Mutational analysis of a nanobody designed against ribosomal protein uL24

Target, large ribosomal subunit protein uL24 from Thermomicrobium roseum: MAEKIVTGDEVIVIRGKDRGARGRVRQNLPREDRVIVEGVNIVKKHQRAIPGVRQAGIIEMEAPIHVSKVMLICPHCGKPTRVGFRFTETGEKVRYCKKCQQVIEKPALHRRTK

Starting binder, a nanobody (VHH): QVQLQESGGGLVQAGGSLRLSCAGSGRTVNFEFMAWFRQAPGKEREFVSSIVWETDRIVYRDSVKGRFTIARDNAANAVYLQMNSLKPEDTAVYYCAAQDSDSDRIYWGQGTQVTVSS

Structure prediction before any mutation:
Amino acid sequence: MAEKIVTGDEVIVIRGKDRGARGRVRQNLPREDRVIVEGVNIVKKHQRAIPGVRQAGIIEMEAPIHVSKVMLICPHCGKPTRVGFRFTETGEKVRYCKKCQQVIEKPALHRRTK
Amino acid sequence: QVQLQESGGGLVQAGGSLRLSCAGSGRTVNFEFMAWFRQAPGKEREFVSSIVWETDRIVYRDSVKGRFTIARDNAANAVYLQMNSLKPEDTAVYYCAAQDSDSDRIYWGQGTQVTVSS
Repeated sequence: MAEKIVTGDEVIVIRGKDRGARGRVRQNLPREDRVIVEGVNIVKKHQRAIPGVRQAGIIEMEAPIHVSKVMLICPHCGKPTRVGFRFTETGEKVRYCKKCQQVIEKPALHRRTK
Repeated sequence: QVQLQESGGGLVQAGGSLRLSCAGSGRTVNFEFMAWFRQAPGKEREFVSSIVWETDRIVYRDSVKGRFTIARDNAANAVYLQMNSLKPEDTAVYYCAAQDSDSDRIYWGQGTQVTVSS
């Protein structure tokens, strides 16, 4: 079934330490009701040295954030919005923006430069 | 959990009418939509009609436009499908589906048989 927030969507954080931050969903974790959002929920991880491969150090990574803390930014009206579902006349289930009523297409993930 | 119960199916001659009902029981839920699907023997389940609960936006499959009418009854938490000018090709098991807006679950009924004889 289609989910309300999918990989490639732009979202805004609406609660928590990153409130107000915007980013693209990098990965959806539906079993945990979480998403990984570019530039959001950055944590520091201590990496051990691996001889011949890498030095020891501290890296930053995006950690998962619960879907209740984000809201989709509609690609048509540009506003944070709730998402609904409806059917087309051909029987396809689509997402739509509850603010402007336009269909929210799945993002084109293979077109990262645009 | 929501349980969906279809009713109103049966045998009817071509040109006749039937009214299907789909009622939800169980706890009160907010629906995204309620919809009708049908499946004839040897064919894939196909979309017939839907209504978006919040907006009353209605969609029909092209082959049933003008003959079928979907309507809802908020008090009964139910949706109806009025089927007029029935044709033998409308013969199928008709299923009701609903999506819960709070849990994103889709519930299906067990189906009701509609048979249109020539």

The site comprises the target's strand residues Gly84 to Thr88, Gly91, Lys93 and Tyr96, and its loop residues Met1, Ala2, Lys4, Glu89, Lys98 and Gln101. It mixes aromatic side chains, including Phe85 and Phe87, with several basic ones.

All structures and binding outcomes here are predicted by computer rather than measured. Each design is made from and compared with the best one so far, called the reference, which is initially the starting binder. Mutations are always in the binder, which is numbered sequentially rather than by an antibody scheme.

1. E54L replaces a CDR2 glutamate that forms a salt bridge with target Lys98. Predicted affinity is much lower, and the binder cannot be placed reliably. Leucine cannot pair with lysine, so the loss of charge complementarity is a likely cause.

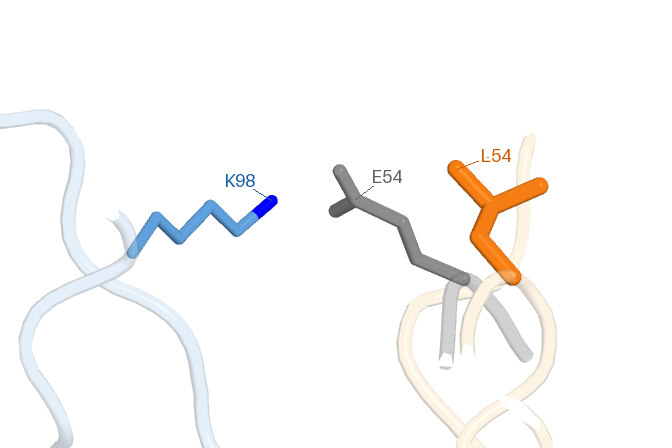
E54L beside target Lys98, with the old side chain in gray, the new one in orange and the target in blue. These views use one predicted model apiece and draw its polar contacts as dashes; the discussion ignores those that don't recur across predictions.

2. S101D puts an acid in place of a CDR3 serine that grazes target Lys4. Predicted affinity is essentially unchanged, and the mutation is not kept. The aspartate forms a salt bridge with target Lys98, which may add little because binder Glu32 and Glu54 already pair with that lysine in the reference.

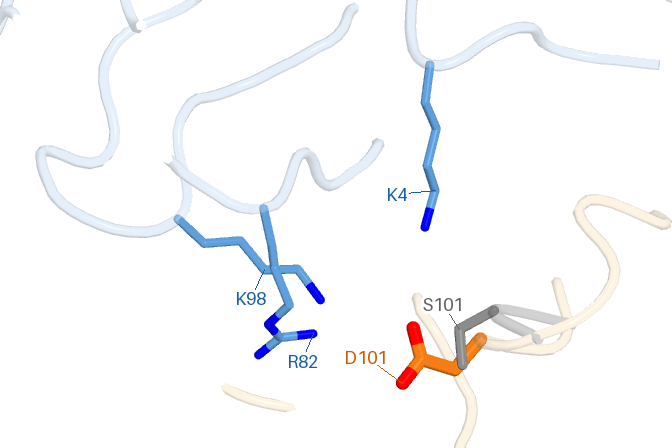
S101D with target Lys4, Arg82 and Lys98.

3. Q99M removes a CDR3 amide that hydrogen-bonds to target Lys93. The design is predicted to bind far more weakly, and no dependable complex emerges. Methionine is similar in length but a poor hydrogen-bond partner, which suggests that the polar tip matters.

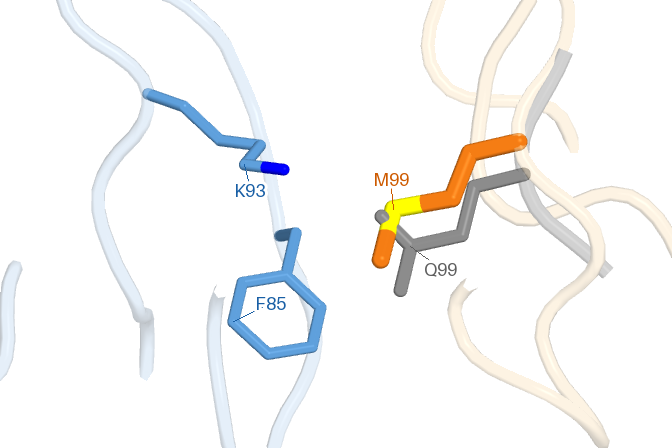
Q99M with target Phe85 and Lys93.

4. F33Y adds a hydroxyl to a CDR1 ring that lies against target Phe85, Phe87 and Lys93. The mutation is predicted to improve binding, and this design becomes the reference. In a shifted pose, the tyrosine contacts target Arg86 and Phe87 and hydrogen-bonds to the Phe87 backbone, a plausible source of the gain. Binder Gln99 now bonds to the backbone of target Phe85, binder Glu32 switches from that backbone to target Tyr96, and binder Glu54 loses its salt bridge.

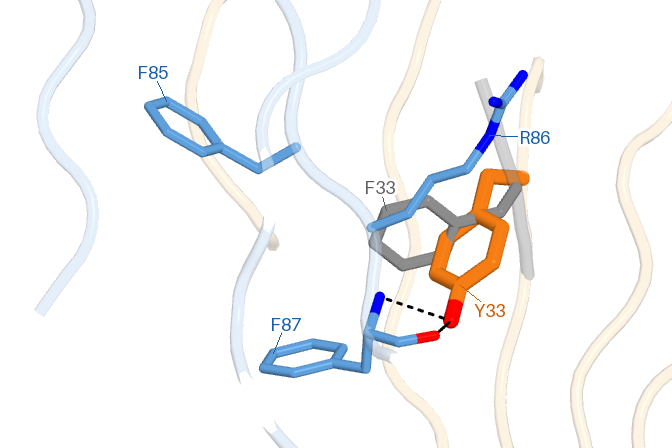
F33Y with target Phe85, Arg86 and Phe87.

5. S101Q/S103Q lengthens two CDR3 serines whose backbones hydrogen-bond to target Arg82 and Lys98, respectively. Predicted affinity is far lower, with no well-defined binding mode. The larger side chains may disturb the loop's shape, but the effects of the two cannot be separated.

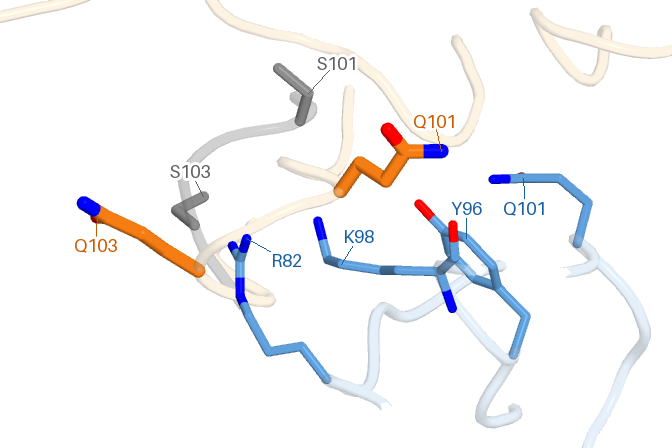
S101Q/S103Q with target Arg82, Tyr96, Lys98 and Gln101.

6. D104T neutralizes a CDR3 aspartate that rests against target Lys4 and forms a salt bridge with it. This is predicted to impair binding severely, leaving the binder's position uncertain. In this reference, the loop may depend on the charge pair to hold it near the target's N terminus.

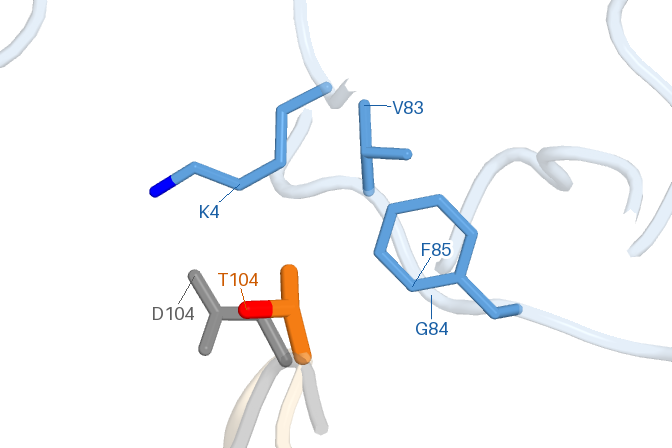
D104T with target Lys4, Val83, Gly84 and Phe85.

7. Y33F/S101P reverts the tyrosine bonded to the backbone of target Phe87 and replaces a serine whose backbone bonds to target Arg82. The pair is predicted to bind more weakly. As the pose shifts, the phenylalanine contacts target Phe85 and Phe87, and the proline backbone bonds to target Lys4. Binder Gln99 loses its hold on the target's Phe85 backbone and Tyr96. The missing hydroxyl, the stiffer loop or both could be responsible.

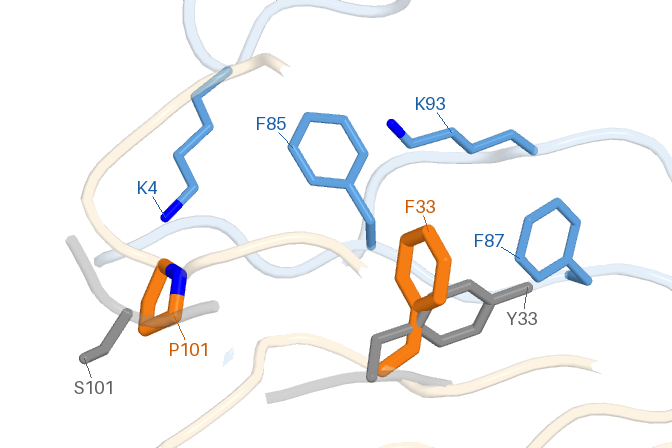
Y33F/S101P with target Lys4, Phe85, Phe87 and Lys93.

8. Y33W enlarges the CDR1 ring that contacts target Arg86 and Phe87. Predicted affinity is about the same, so tyrosine stays. The tryptophan lies against target Phe85 and Phe87 in an adjusted pose, without the tyrosine's backbone hydrogen bond. Its broader aromatic surface may make up for that loss.

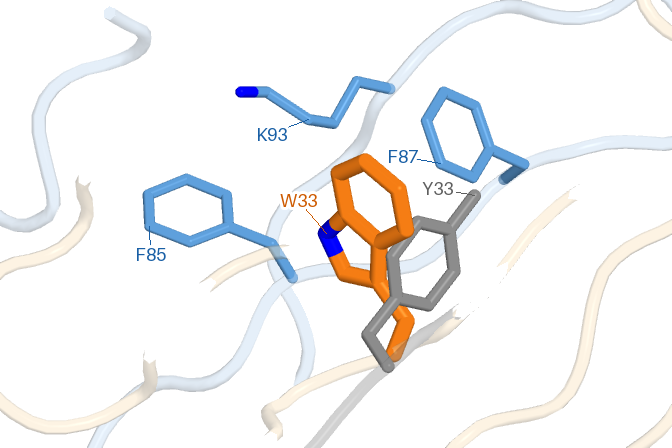
Y33W with target Phe85, Phe87 and Lys93.

9. Q99L replaces the glutamine that now sits against target Gly84 and Tyr96 and hydrogen-bonds to the Phe85 backbone. Much weaker binding is predicted, and the modelled arrangement is unreliable. As with methionine, a nonpolar side chain seems unable to stand in for the amide.

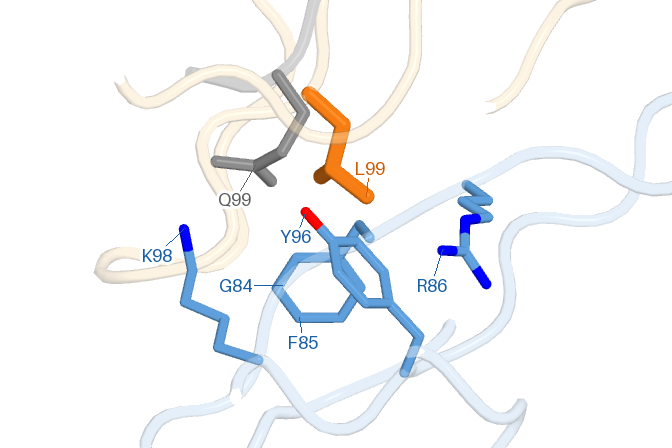
Q99L with target Gly84, Phe85, Arg86, Tyr96 and Lys98.

10. D102E/S103T alters a CDR3 aspartate that brushes target Arg82 and Lys98, and a serine whose backbone bonds to that lysine. Together they are predicted to impair binding greatly, and no credible pose is found. Each adds only one carbon, and the contacts do not explain so large an effect.

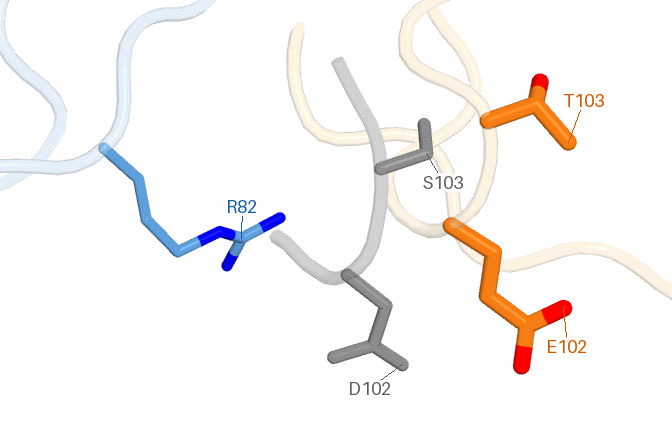
D102E/S103T with target Arg82.

11. I106E puts a charge in place of a CDR3 isoleucine lying against target Phe85 and Phe87. Predicted affinity is higher, making F33Y/I106E the reference. The glutamate forms a salt bridge with target Lys93, which probably outweighs the lost hydrophobic contact. The pose shifts, and binder Tyr33 gains contact with target Phe85 and a hydrogen bond to Lys93, while leaving Arg86. Binder Tyr33 and Gln99 both give up their bonds to the target backbone, so these appear dispensable here.

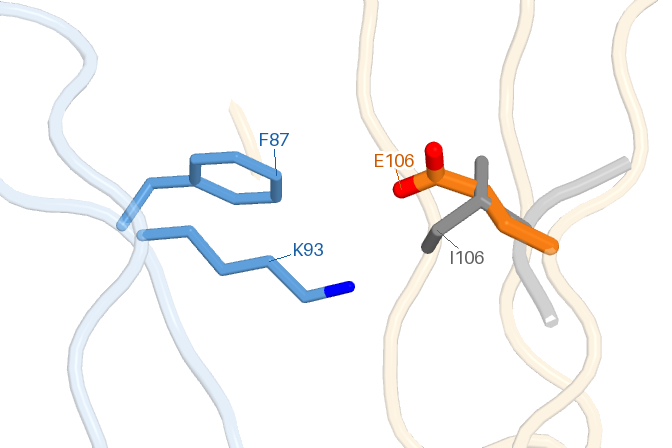
I106E with target Phe87 and Lys93.

12. S103T/D104T changes a serine that now has no consistent target contact and the aspartate paired with target Lys4. The design is predicted to bind more tightly, and both mutations join the reference. Binder Thr103 only grazes target Met1, whereas Thr104 fits against target Ala2, Lys4 and Phe85 and hydrogen-bonds to the Ala2 backbone. Binder Glu32 also gains packing with target Phe85 and Tyr96. Since D104T alone lowers predicted affinity sharply in design 6, this fit may require the pose that follows I106E, the neighboring threonine or both.

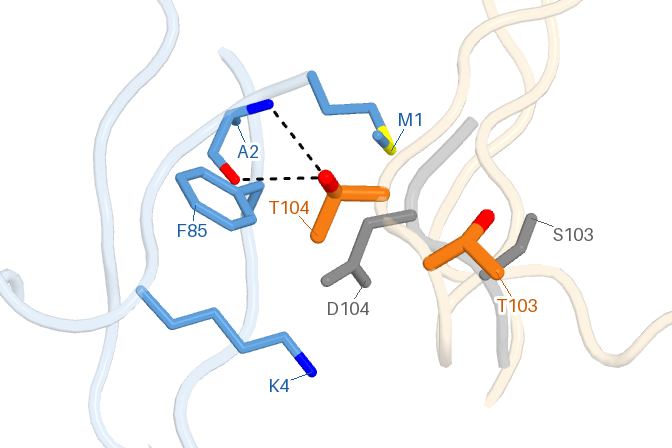
S103T/D104T with target Met1, Ala2, Lys4 and Phe85.

13. S50I places a branched hydrophobic residue at a CDR2 serine in slight contact with target Phe87. Predicted affinity is much lower, and the binder finds no reliable placement. Binder Tyr33, Phe37 and Phe47 already surround that ring, so there may be no room for isoleucine.

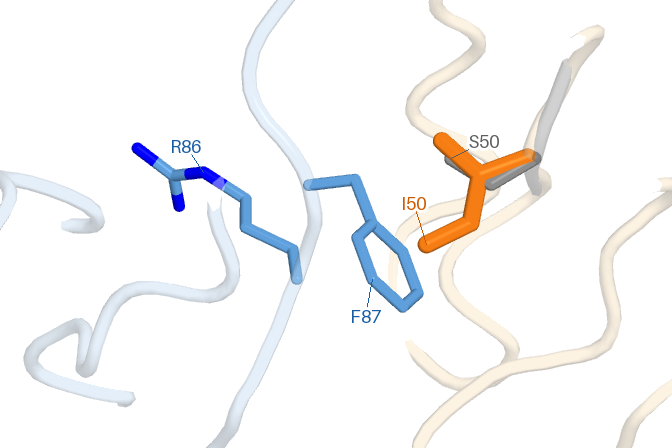
S50I with target Arg86 and Phe87.

14. S50V introduces a smaller branched residue at the same serine beside target Phe87. It is predicted to bind far more weakly than the reference, again without a trustworthy pose. Even modest bulk may crowd this spot, or the serine hydroxyl may have a role that the target contacts do not reveal.

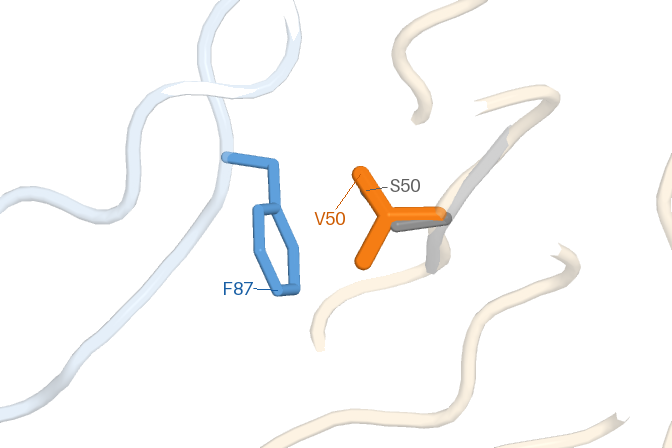
S50V with target Phe87.

15. Q99Y substitutes an aromatic ring for the glutamine, which in this reference simply rests against target Phe85. The mutation is predicted to impair binding. The tyrosine keeps that contact, but binder Glu32 leaves target Tyr96 and bonds to target Lys4 and the Phe85 backbone. The ring may displace CDR1, suggesting that glutamine suits this position through its shape as well as its polarity.

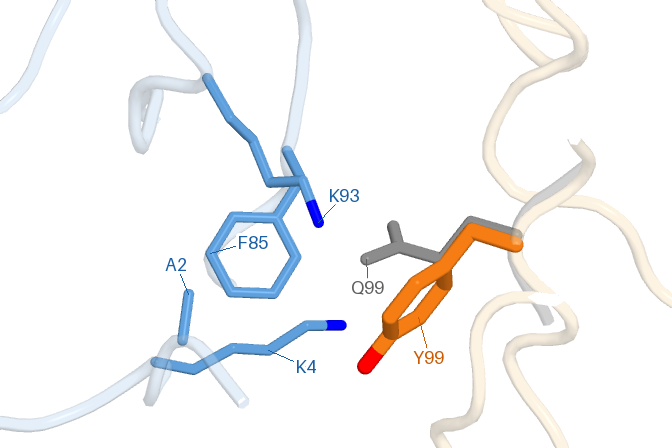
Q99Y with target Ala2, Lys4, Phe85 and Lys93.

16. E32V/T104Y replaces the CDR1 glutamate that bonds to target Tyr96 and Lys98, and the threonine set against target Ala2, Lys4 and Phe85. Predicted affinity is far lower. The binder adopts a different pose, in which the valine has no stable partner and the tyrosine meets target Ile59, Met61 and Arg112, outside the original site. Either lost polar bonds or added bulk could drive the move, and neither mutation is tested alone.

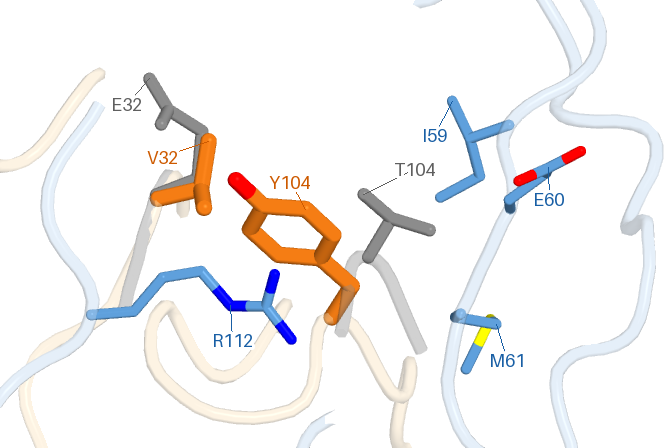
E32V/T104Y with target Ile59, Glu60, Met61 and Arg112.

The best design overall is design 12, which carries F33Y/S103T/D104T/I106E. It is predicted to bind much more tightly than the starting nanobody, and its interface is modelled with confidence.

Final sequence: QVQLQESGGGLVQAGGSLRLSCAGSGRTVNFEYMAWFRQAPGKEREFVSSIVWETDRIVYRDSVKGRFTIARDNAANAVYLQMNSLKPEDTAVYYCAAQDSDTTREYWGQGTQVTVSS

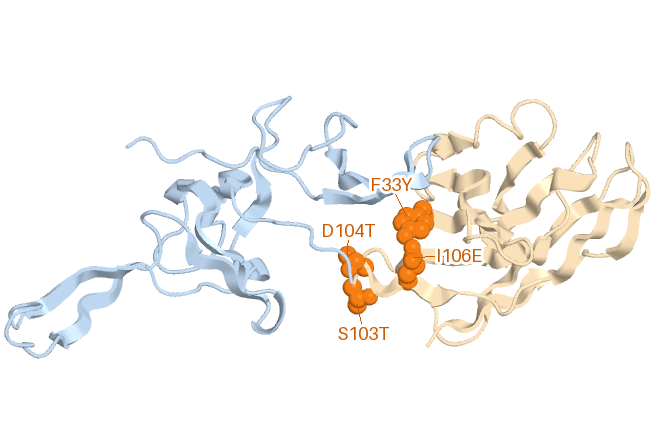
The final complex, with the target in pale blue, the binder in pale orange and the side chains of F33Y/S103T/D104T/I106E as orange spheres.

The predictions favor a binder that encloses target Phe87 with aromatic side chains and meets the nearby lysines with acids. Binder Tyr33, Ala35, Phe37 and Phe47 form the enclosure, although only position 33 is varied. There, a ring that can also hydrogen-bond is preferred: tyrosine does better than phenylalanine, and tryptophan is comparable to tyrosine. Binder Glu106 pairs with target Lys93, and binder Glu32 with target Lys98. Binder Glu54 is worth keeping on the evidence of the starting pose, though its salt bridge does not persist. Binder Val52, Arg57, Val59 and Lys65, all untested, cover target Arg86, Thr88 and Glu89.

In CDR3, the predictions favor glutamine at 99, against target Phe85, and, with Glu106 present, threonines at 103 and 104 facing the target's N terminus. They disfavor nonpolar or aromatic replacements at 99 and branched hydrophobic residues at 50, and show no benefit from an extra acid at 101. Mutations across binder positions 101 to 104 are best judged in combination, since the same threonine can accompany much lower predicted affinity in one background and higher predicted affinity in another.